# Tuning a minibinder against a DUF427 protein

The starting design is an 88-residue minibinder of helices and strands that sets one strand and one helix against its target, a DUF427 domain-containing protein from Chloroflexota. Every structure here is a model, and every verdict on binding is a prediction computed from the modelled interface, not a measurement.

Target sequence: MVKLESDSSKPKVSIEYPNITITIEFAGVVVASTSRAIKVTATGMHSEYYIPSQDIKMQFLYPMHYSIWSKDNGKVTFWTLRIRGREAEAAAWSYFNPSPACRVIKDYISFEPISVDKYSLSA

Starting binder: MKKSSGFGEFFVFNKSPEELRRHPKILRRALKIILKLFNIENGDEALEKLKKAENDPEKQIEVMKEILDNYGIEMKEEEDGIRFKLEE

Backbone model:
Amino acid sequence: MVKLESDSSKPKVSIEYPNITITIEFAGVVVASTSRAIKVTATGMHSEYYIPSQDIKMQFLYPMHYSIWSKDNGKVTFWTLRIRGREAEAAAWSYFNPSPACRVIKDYISFEPISVDKYSLSA
Amino acid sequence: MKKSSGFGEFFVFNKSPEELRRHPKILRRALKIILKLFNIENGDEALEKLKKAENDPEKQIEVMKEILDNYGIEMKEEEDGIRFKLEE
Repeated sequence: MVKLESDSSKPKVSIEYPNITITIEFAGVVVASTSRAIKVTATGMHSEYYIPSQDIKMQFLYPMHYSIWSKDNGKVTFWTLRIRGREAEAAAWSYFNPSPACRVIKDYISFEPISVDKYSLSA
Repeated sequence: MKKSSGFGEFFVFNKSPEELRRHPKILRRALKIILKLFNIENGDEALEKLKKAENDPEKQIEVMKEILDNYGIEMKEEEDGIRFKLEE
């Protein structure tokens, strides 16, 4: 059995502000285009990019009634992407009250790359 | 007797466990959050195992329970969702 070690560390997350542009397309529409993404990486996991809502066409995002709640990270909202009769259920998520270490991503939105038609990163 | 308030976390979904079984992406996100919170180093491997069961709702919950049990995390179904707690 793999044992969780609580004696040496709290959850570790790195926060980066990369000089990249992220473009996300779905159903022939550029839903998001940002140069202000925040890169969040948890130990042992792939990085996720969090995008400010100002850089997202929010009219295409519909909040789901399902949520995840955690004492340290508050509510996680899931979003369904809906454009031109196509739908990607739970294609994105956001944190309402993230932990202090991740407060910078409050209400920022991260997209699941496989749920969209194009997820491009460019320097 | 001490209430659980320290490092342990509680996750409560807003829907019944039966409805949550029909939402594999939400379950996978919940697992990712749990693994991140407990700093589990091979988290992507665990996520891939759960993804392989995404088309079988009954199997998804069994696989998730198996994964969490390997890390000492209790998964308890409640009326309005699923709660996760680190076993002591």

The binder's first strand runs beside target residues Ser67 to Ser70. Its second helix covers the target's hydrophobic Ile68, Val76, Phe78 and Trp93, while binder Arg29 and Lys32 form salt bridges with target Glu48. Each step makes substitutions in the incumbent, the best design so far, and is judged against it.

## Step 1: F11L

Binder Phe11, in the first strand, rests against target Ile68, Trp69 and Ser70. Would swapping the incumbent for the F11L variant improve predicted binding? Yes, a large improvement, and F11L is carried forward.

Leu11 touches only Ile68, but binder Phe10 and Val12 gain backbone hydrogen bonds to target Lys71 and Trp69, respectively. A smaller hydrophobic side chain may let the strands pair more closely.

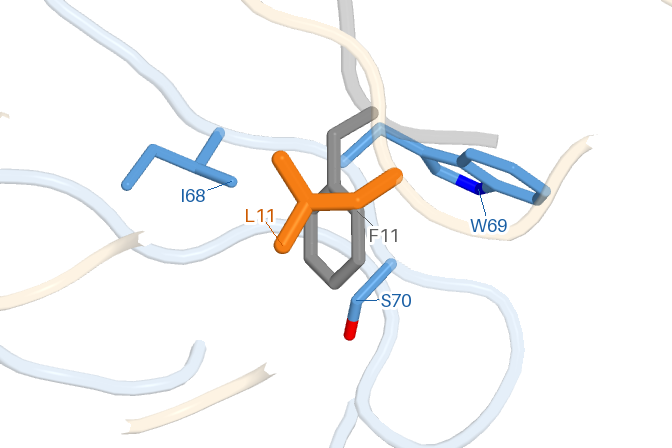
F11L beside target Ile68, Trp69 and Ser70, with the old side chain gray, the new one orange and target residues blue. Only one of the repeated predictions is pictured each time, with dashes for its possible hydrogen bonds; the text goes by what most predictions agree on, which may be fewer bonds.

## Step 2: L11F/R29D/N39S

Binder Leu11 touches target Ile68. Binder Arg29, in the second helix, pairs with target Glu48 and leans on Phe78 and Trp93, while the binder's loop residue Asn39 grazes target Lys10, Lys12 and Thr43. Would L11F/R29D/N39S make the binder better? Probably not; it looks far worse in the model.

The binder docks differently. Phe11 makes a backbone bond to target Trp69, Ser39 meets target His46, and Asp29 hydrogen-bonds to target Tyr66 but sits near the like-charged Glu89. Repulsion may contribute, though no substitution is isolated.

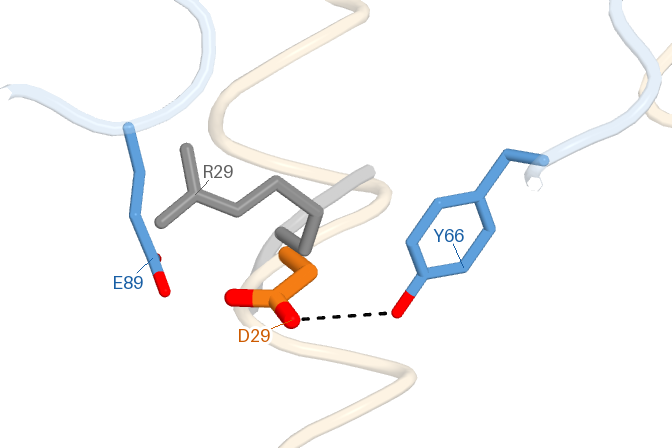
R29D near target Tyr66 and Glu89, with the old binder laid onto the new pose.

## Step 3: L11G

Glycine removes the side chain with which binder Leu11 touches target Ile68. How does L11G stack up against the incumbent on predicted binding? Far behind it.

Gly11 takes over the backbone bond to target Trp69 from binder Val12, and binder Phe10 loses its bond to target Lys71. The strand seems to slip out of register without leucine to anchor it.

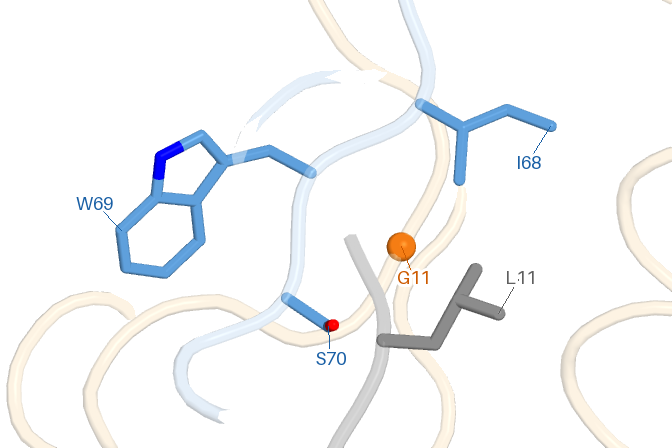
L11G beside target Ile68, Trp69 and Ser70.

## Step 4: D44V

Binder Asp44, in the third helix, hydrogen-bonds to the backbone of target Gly44 and to both backbone and side chain of His46, and touches Met45. Can D44V be regarded as beneficial for engaging the target? No, it is predicted to be detrimental.

Val44 keeps the Gly44 bond and the packing, but the hydrogen bonds to His46 vanish. This loop probably wants a polar partner.

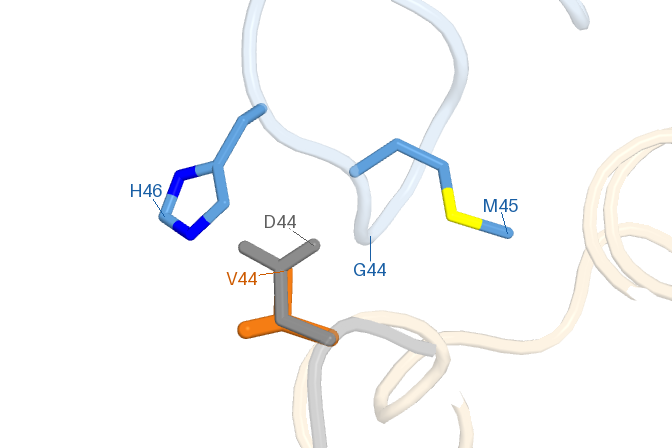
D44V beside target Gly44, Met45 and His46.

## Step 5: L11E

This puts a negative charge where binder Leu11 meets target Ile68. Would the L11E variant be a stronger or a weaker candidate? Much weaker, the model suggests.

As with glycine, residue 11 takes the backbone bond to target Trp69, and the bonds from binder Phe10 and Val12 disappear. Among the residues tried here, leucine's moderate hydrophobic bulk seems to seat the strand best.

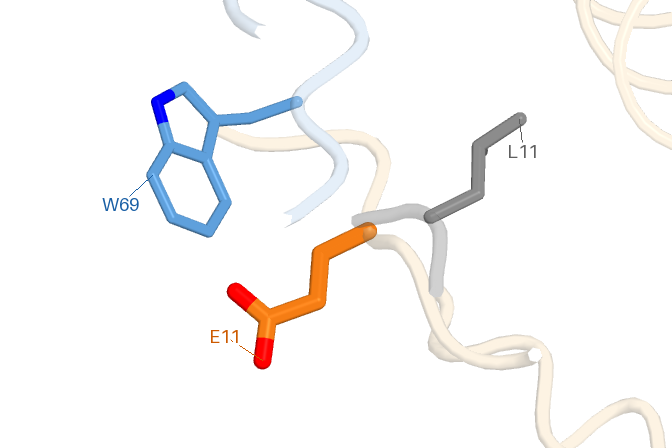
L11E beside target Trp69, with the old binder laid onto the new pose.

## Step 6: E19M

Binder Glu19, in the first helix, only brushes target Tyr66. Which is predicted to bind more tightly, the E19M variant or the incumbent? The incumbent.

Met19 does settle against Tyr66, but binder Leu20 loses that ring, and binder Asn14 and Lys15 lose packing with target Ser67 and His65. The new contact may come at its neighbours' expense.

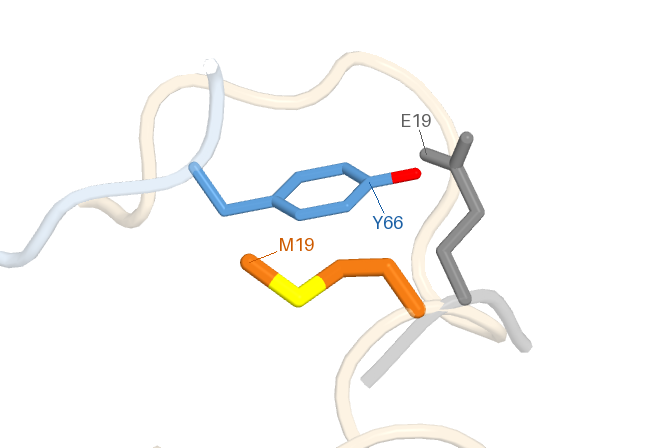
E19M beside target Tyr66.

## Step 7: F10W

Binder Phe10, just before the first strand, makes a backbone hydrogen bond to target Lys71. Would trading the incumbent for F10W improve modelled binding? No, a setback.

The pose shifts, the bond is gone, and Trp10 only skims target Trp69 and Ser70. Binder Leu11 and Val12 also lose packing, so the larger ring may unsettle the strand.

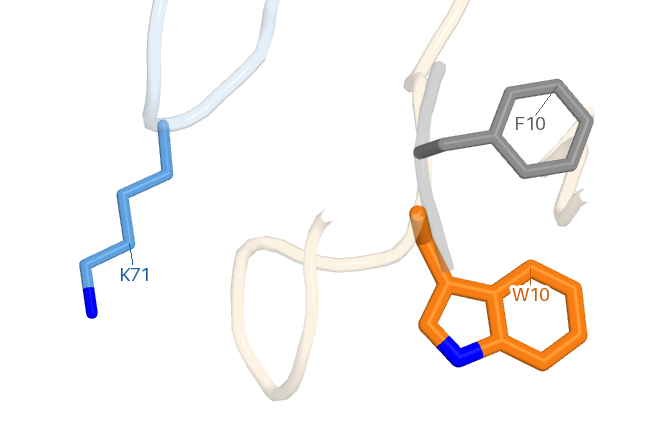
F10W near target Lys71.

## Step 8: F13L

Binder Phe13, in the first strand, lies against target Ile68. Would F13L make the binder better? Probably, yes; it is predicted to bind better and joins F11L in the incumbent.

Leu13 keeps the Ile68 contact, and binder His23 loses its packing with target Glu89. Leucine may fit more comfortably, but the contacts do not explain the gain.

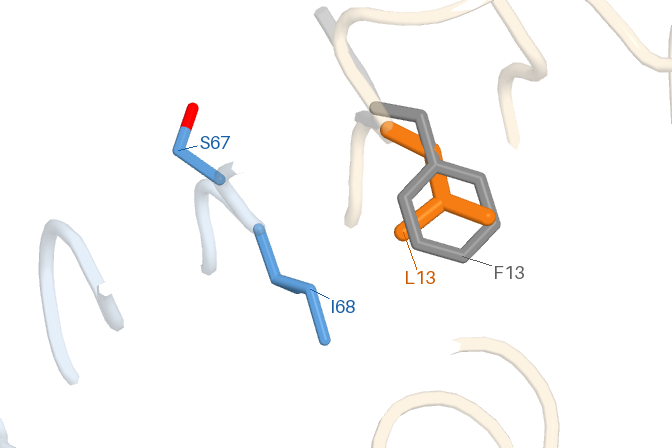
F13L beside target Ser67 and Ile68.

## Step 9: V12K

Binder Val12 makes a backbone bond to target Trp69 and also nestles against it. How does V12K compare with the incumbent on predicted binding? Far behind it.

Lys12 keeps the bond but loses the packing. Valine's hydrophobic contact and preference for strands probably matter in this pose.

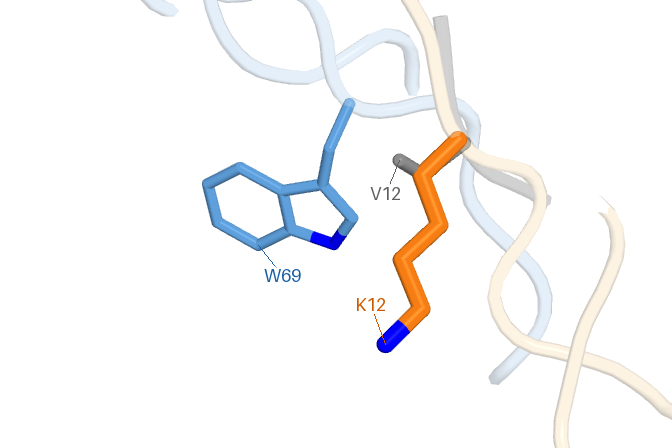
V12K beside target Trp69.

## Step 10: F10E

In this incumbent, binder Phe10 both touches target Lys71 and bonds to its backbone. Can F10E be considered beneficial? No, it is predicted to be strongly detrimental.

Glu10 forms no salt bridge with the lysine and hardly reaches target Trp69 and Ser70. The pose shifts, bringing binder Glu9 near target Asp72, a possible source of repulsion.

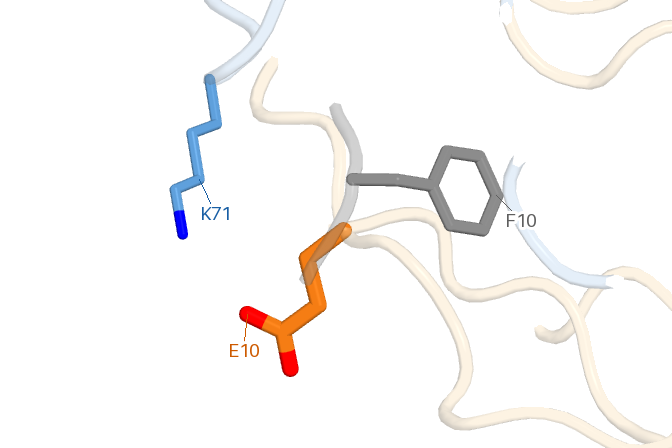
F10E near target Lys71.

## Step 11: R29V/E58D/K76I

Binder Arg29 pairs with target Glu48 and lies across Ile68, Phe78 and Trp93. Binder Glu58, in the fourth helix, and Lys76, in the second strand, have no lasting target contact. Would R29V/E58D/K76I be a stronger or a weaker candidate? Far weaker, by the prediction.

The model cannot place this binder reliably, so there are no contacts to interpret and no single substitution to blame.

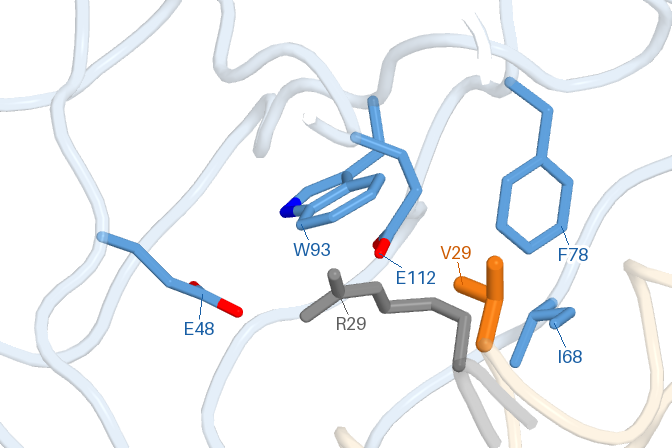
R29V with target Glu48, Ile68, Phe78, Trp93 and Glu112.

## Step 12: K25F

Binder Lys25, in the second helix, hydrogen-bonds to target Ser115 and the Glu89 backbone, and touches Ala90. Which should bind more tightly in the model, K25F or the incumbent? The incumbent, by a wide margin.

Phe25 turns to target Glu112 and Ile114. Its ring cannot supply lysine's hydrogen bonds, and the new packing apparently does not compensate.

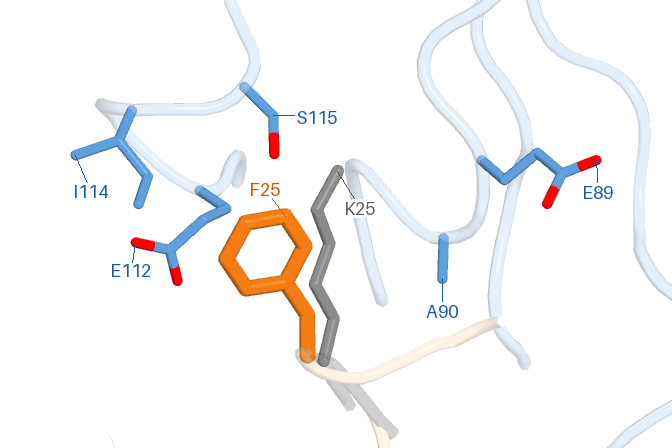
K25F among target Glu89, Ala90, Glu112, Ile114 and Ser115.

## Step 13: F10Y

Tyrosine adds just a hydroxyl to binder Phe10, which touches and backbone-bonds to target Lys71. Would adopting F10Y improve predicted binding? No, a large setback.

The pose shifts, Tyr10 merely grazes target Trp69, Ser70 and Lys71, and binder Lys25 loses its hydrogen bonds. Every replacement tried at position 10 breaks the Lys71 bond, suggesting that phenylalanine helps hold this pose.

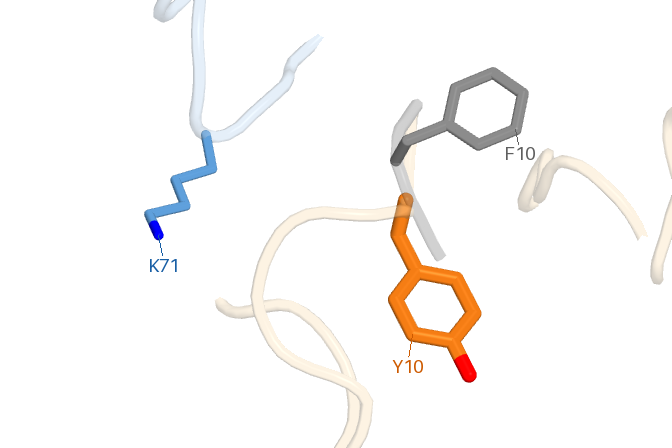
F10Y near target Lys71.

## Step 14: V12K/R29V/L37E

Binder Val12 lies against target Trp69, and binder Arg29 spans target Glu48, Ile68, Phe78 and Trp93. Binder Leu37, in the second helix, touches target Asp72. Would V12K/R29V/L37E make the binder better? Probably not; the prediction is worse.

Lys12 keeps only its backbone bond, Val29 retains Phe78 and Trp93, and Glu37 hydrogen-bonds to target Ser70 and Asn73. Binder Lys32 gains a salt bridge to target Glu112, but this may not offset losing the Arg29 bridge and binder Lys25's hydrogen bonds.

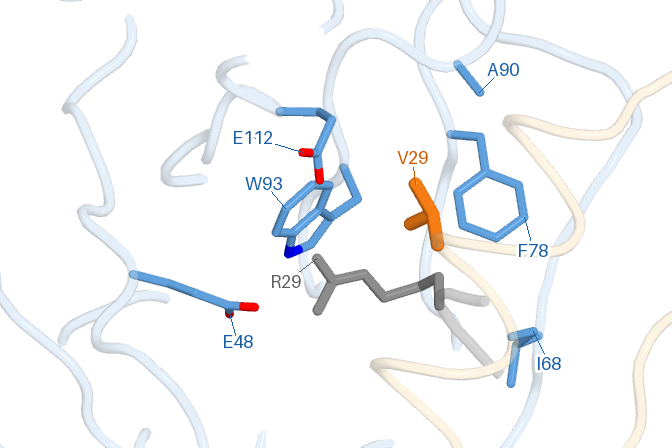
R29V with target Glu48, Ile68, Phe78, Ala90, Trp93 and Glu112.

## Step 15: L20I/R29T/L47Y

Binder Leu20, in the first helix, touches target Tyr66, and binder Arg29 holds target Glu48 and the hydrophobic patch. Binder Leu47, in the third helix, brushes target Met45. Where does L20I/R29T/L47Y stand on predicted binding? Far behind the incumbent.

In a shifted pose, Ile20 has no stable partner, Thr29 skims target Tyr66, Glu89 and Ala90, and Tyr47 skims target Ile114. The backbone bonds to target Trp69 and Lys71 also go. The combination seems to give up several anchors for little return.

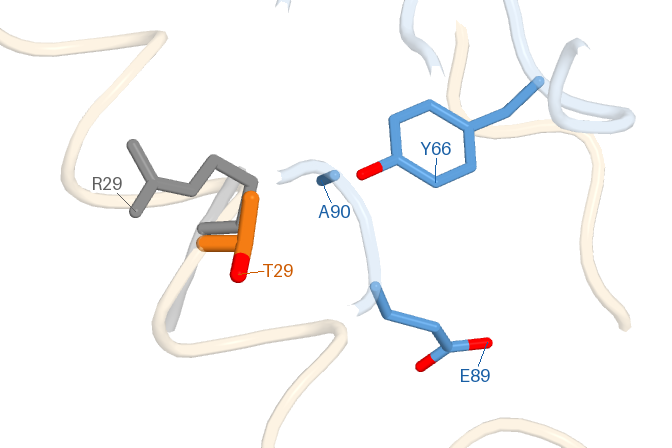
R29T near target Tyr66, Glu89 and Ala90, with the old binder laid onto the new pose.

## Step 16: I40A

Binder Ile40, in the loop after the second helix, only grazes target Thr43. Can I40A be regarded as beneficial? No, it is computed to be very detrimental.

Ala40 lightly touches target Thr43 and Gly44, and binder Gly43 and Asp44 even gain backbone bonds to target Gly44. These contacts do not explain the drop; isoleucine may support the binder's own fold.

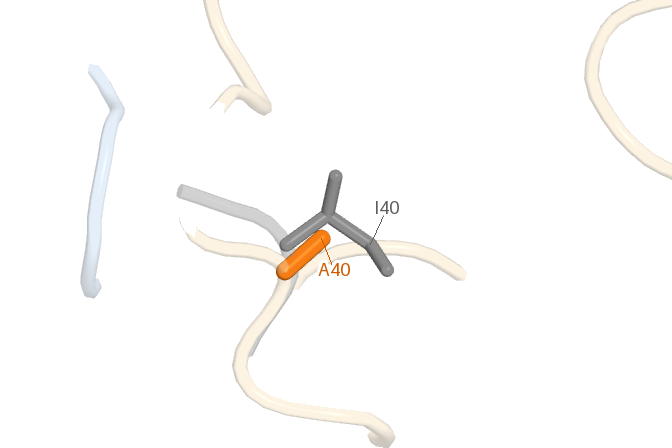
I40A, with no target residue close enough to be drawn.

## Step 17: N42S

Binder Asn42, in the same loop, has no consistent target contact. Would N42S be a stronger or a weaker candidate? Much weaker, according to the model.

Ser42 finds no partner either, and binder Phe10 loses its backbone bond to target Lys71. The cause is unclear, though asparagine may help shape the loop.

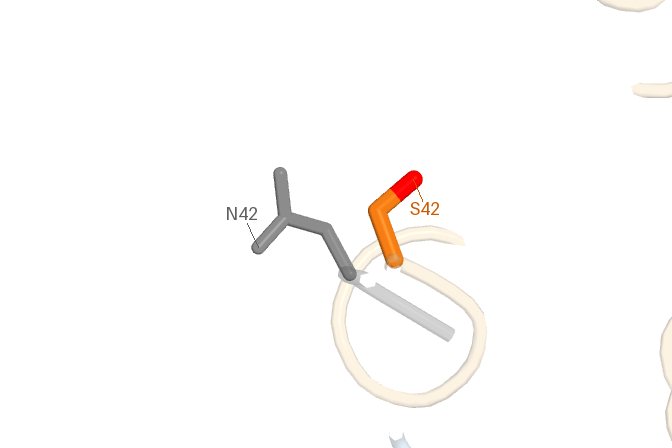
N42S, with no target residue near enough to be shown.

## Step 18: K51E

Binder Lys51, in the third helix, just brushes target Ile114. Which has the tighter predicted binding, K51E or the incumbent? The incumbent, by far.

Glu51 makes the same faint contact, while binder Asn14 and Leu20 lose touch with target Tyr66. Reversing the charge may be unwelcome on a face bearing target Glu48 and Glu112, but no direct contact shows this.

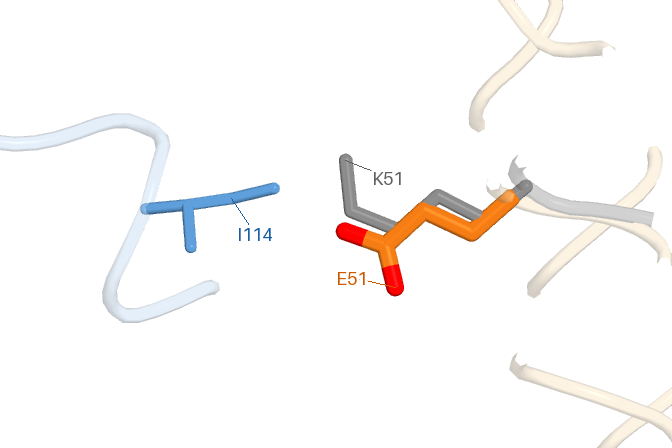
K51E near target Ile114.

## Step 19: V12K/R29V/K36F

Binder Val12 rests on target Trp69, and binder Arg29 engages target Glu48, Ile68, Phe78 and Trp93. Binder Lys36, in the second helix, touches target Ala42 and Met45. Would swapping the incumbent for V12K/R29V/K36F improve predicted binding? Yes, an improvement, and all three substitutions are kept.

The pose shifts. Phe36 reaches a hydrophobic patch of target Val40, Tyr95 and Cys102, and Val29 sits against target Phe78, Trp93 and Glu112. Lys12 keeps its backbone bond to target Trp69, and binder Arg28 gains a salt bridge to Glu112, although binder Phe10 lets go of target Lys71.

Burying the new ring is a plausible reason, since V12K fared badly alone and V12K/R29V lost ground alongside L37E. Still, K36F is never tested separately, so the credit belongs to the combination.

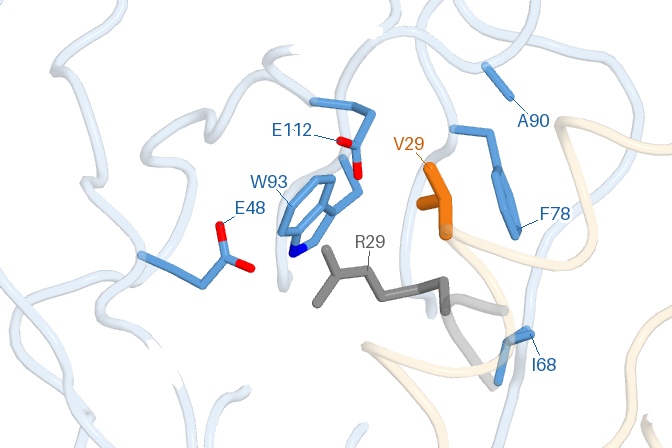
R29V among target Glu48, Ile68, Phe78, Ala90, Trp93 and Glu112.

## The resulting design

The best design overall carries F11L/V12K/F13L/R29V/K36F. It is predicted to bind far better than the start, and its interface is modelled with confidence.

Final binder: MKKSSGFGEFLKLNKSPEELRRHPKILRVALKIILFLFNIENGDEALEKLKKAENDPEKQIEVMKEILDNYGIEMKEEEDGIRFKLEE

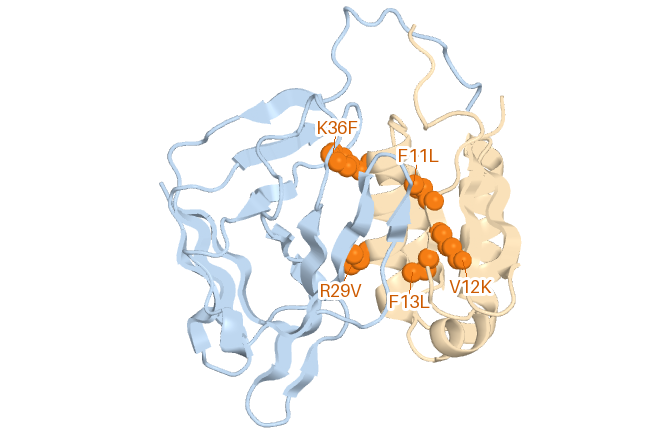
The final complex, with the target pale blue, the binder pale orange and the side chains that differ from the start as orange spheres.

## What this target wants

The predictions favor a strand paired with the target's edge, with backbone bonds from binder positions 12 and 14 to target Trp69 and Ser67. They prefer leucine to phenylalanine at binder positions 11 and 13, and phenylalanine to the alternatives tried at 10.

Along the second helix, they favor hydrophobic side chains: binder Ile26 against target Tyr66, Val29 and Ile33 over target Phe78 and Trp93, and Phe36 by target Val40, Tyr95 and Cys102. Beside these, positively charged binder Arg28 and Lys32 meet target Glu112, with Lys32 also reaching Glu48. Binder Asp44 supplies hydrogen bonds to target His46.

They disfavor glycine or glutamate at binder position 11, methionine at 19, phenylalanine at 25 and valine at 44. Lys12 and Val29 are supported only together with Phe36. Even binder Ile40, Asn42 and Lys51, which hardly touch the target when tested, are costly to replace in these models, so a residue with few contacts should not be assumed free to change.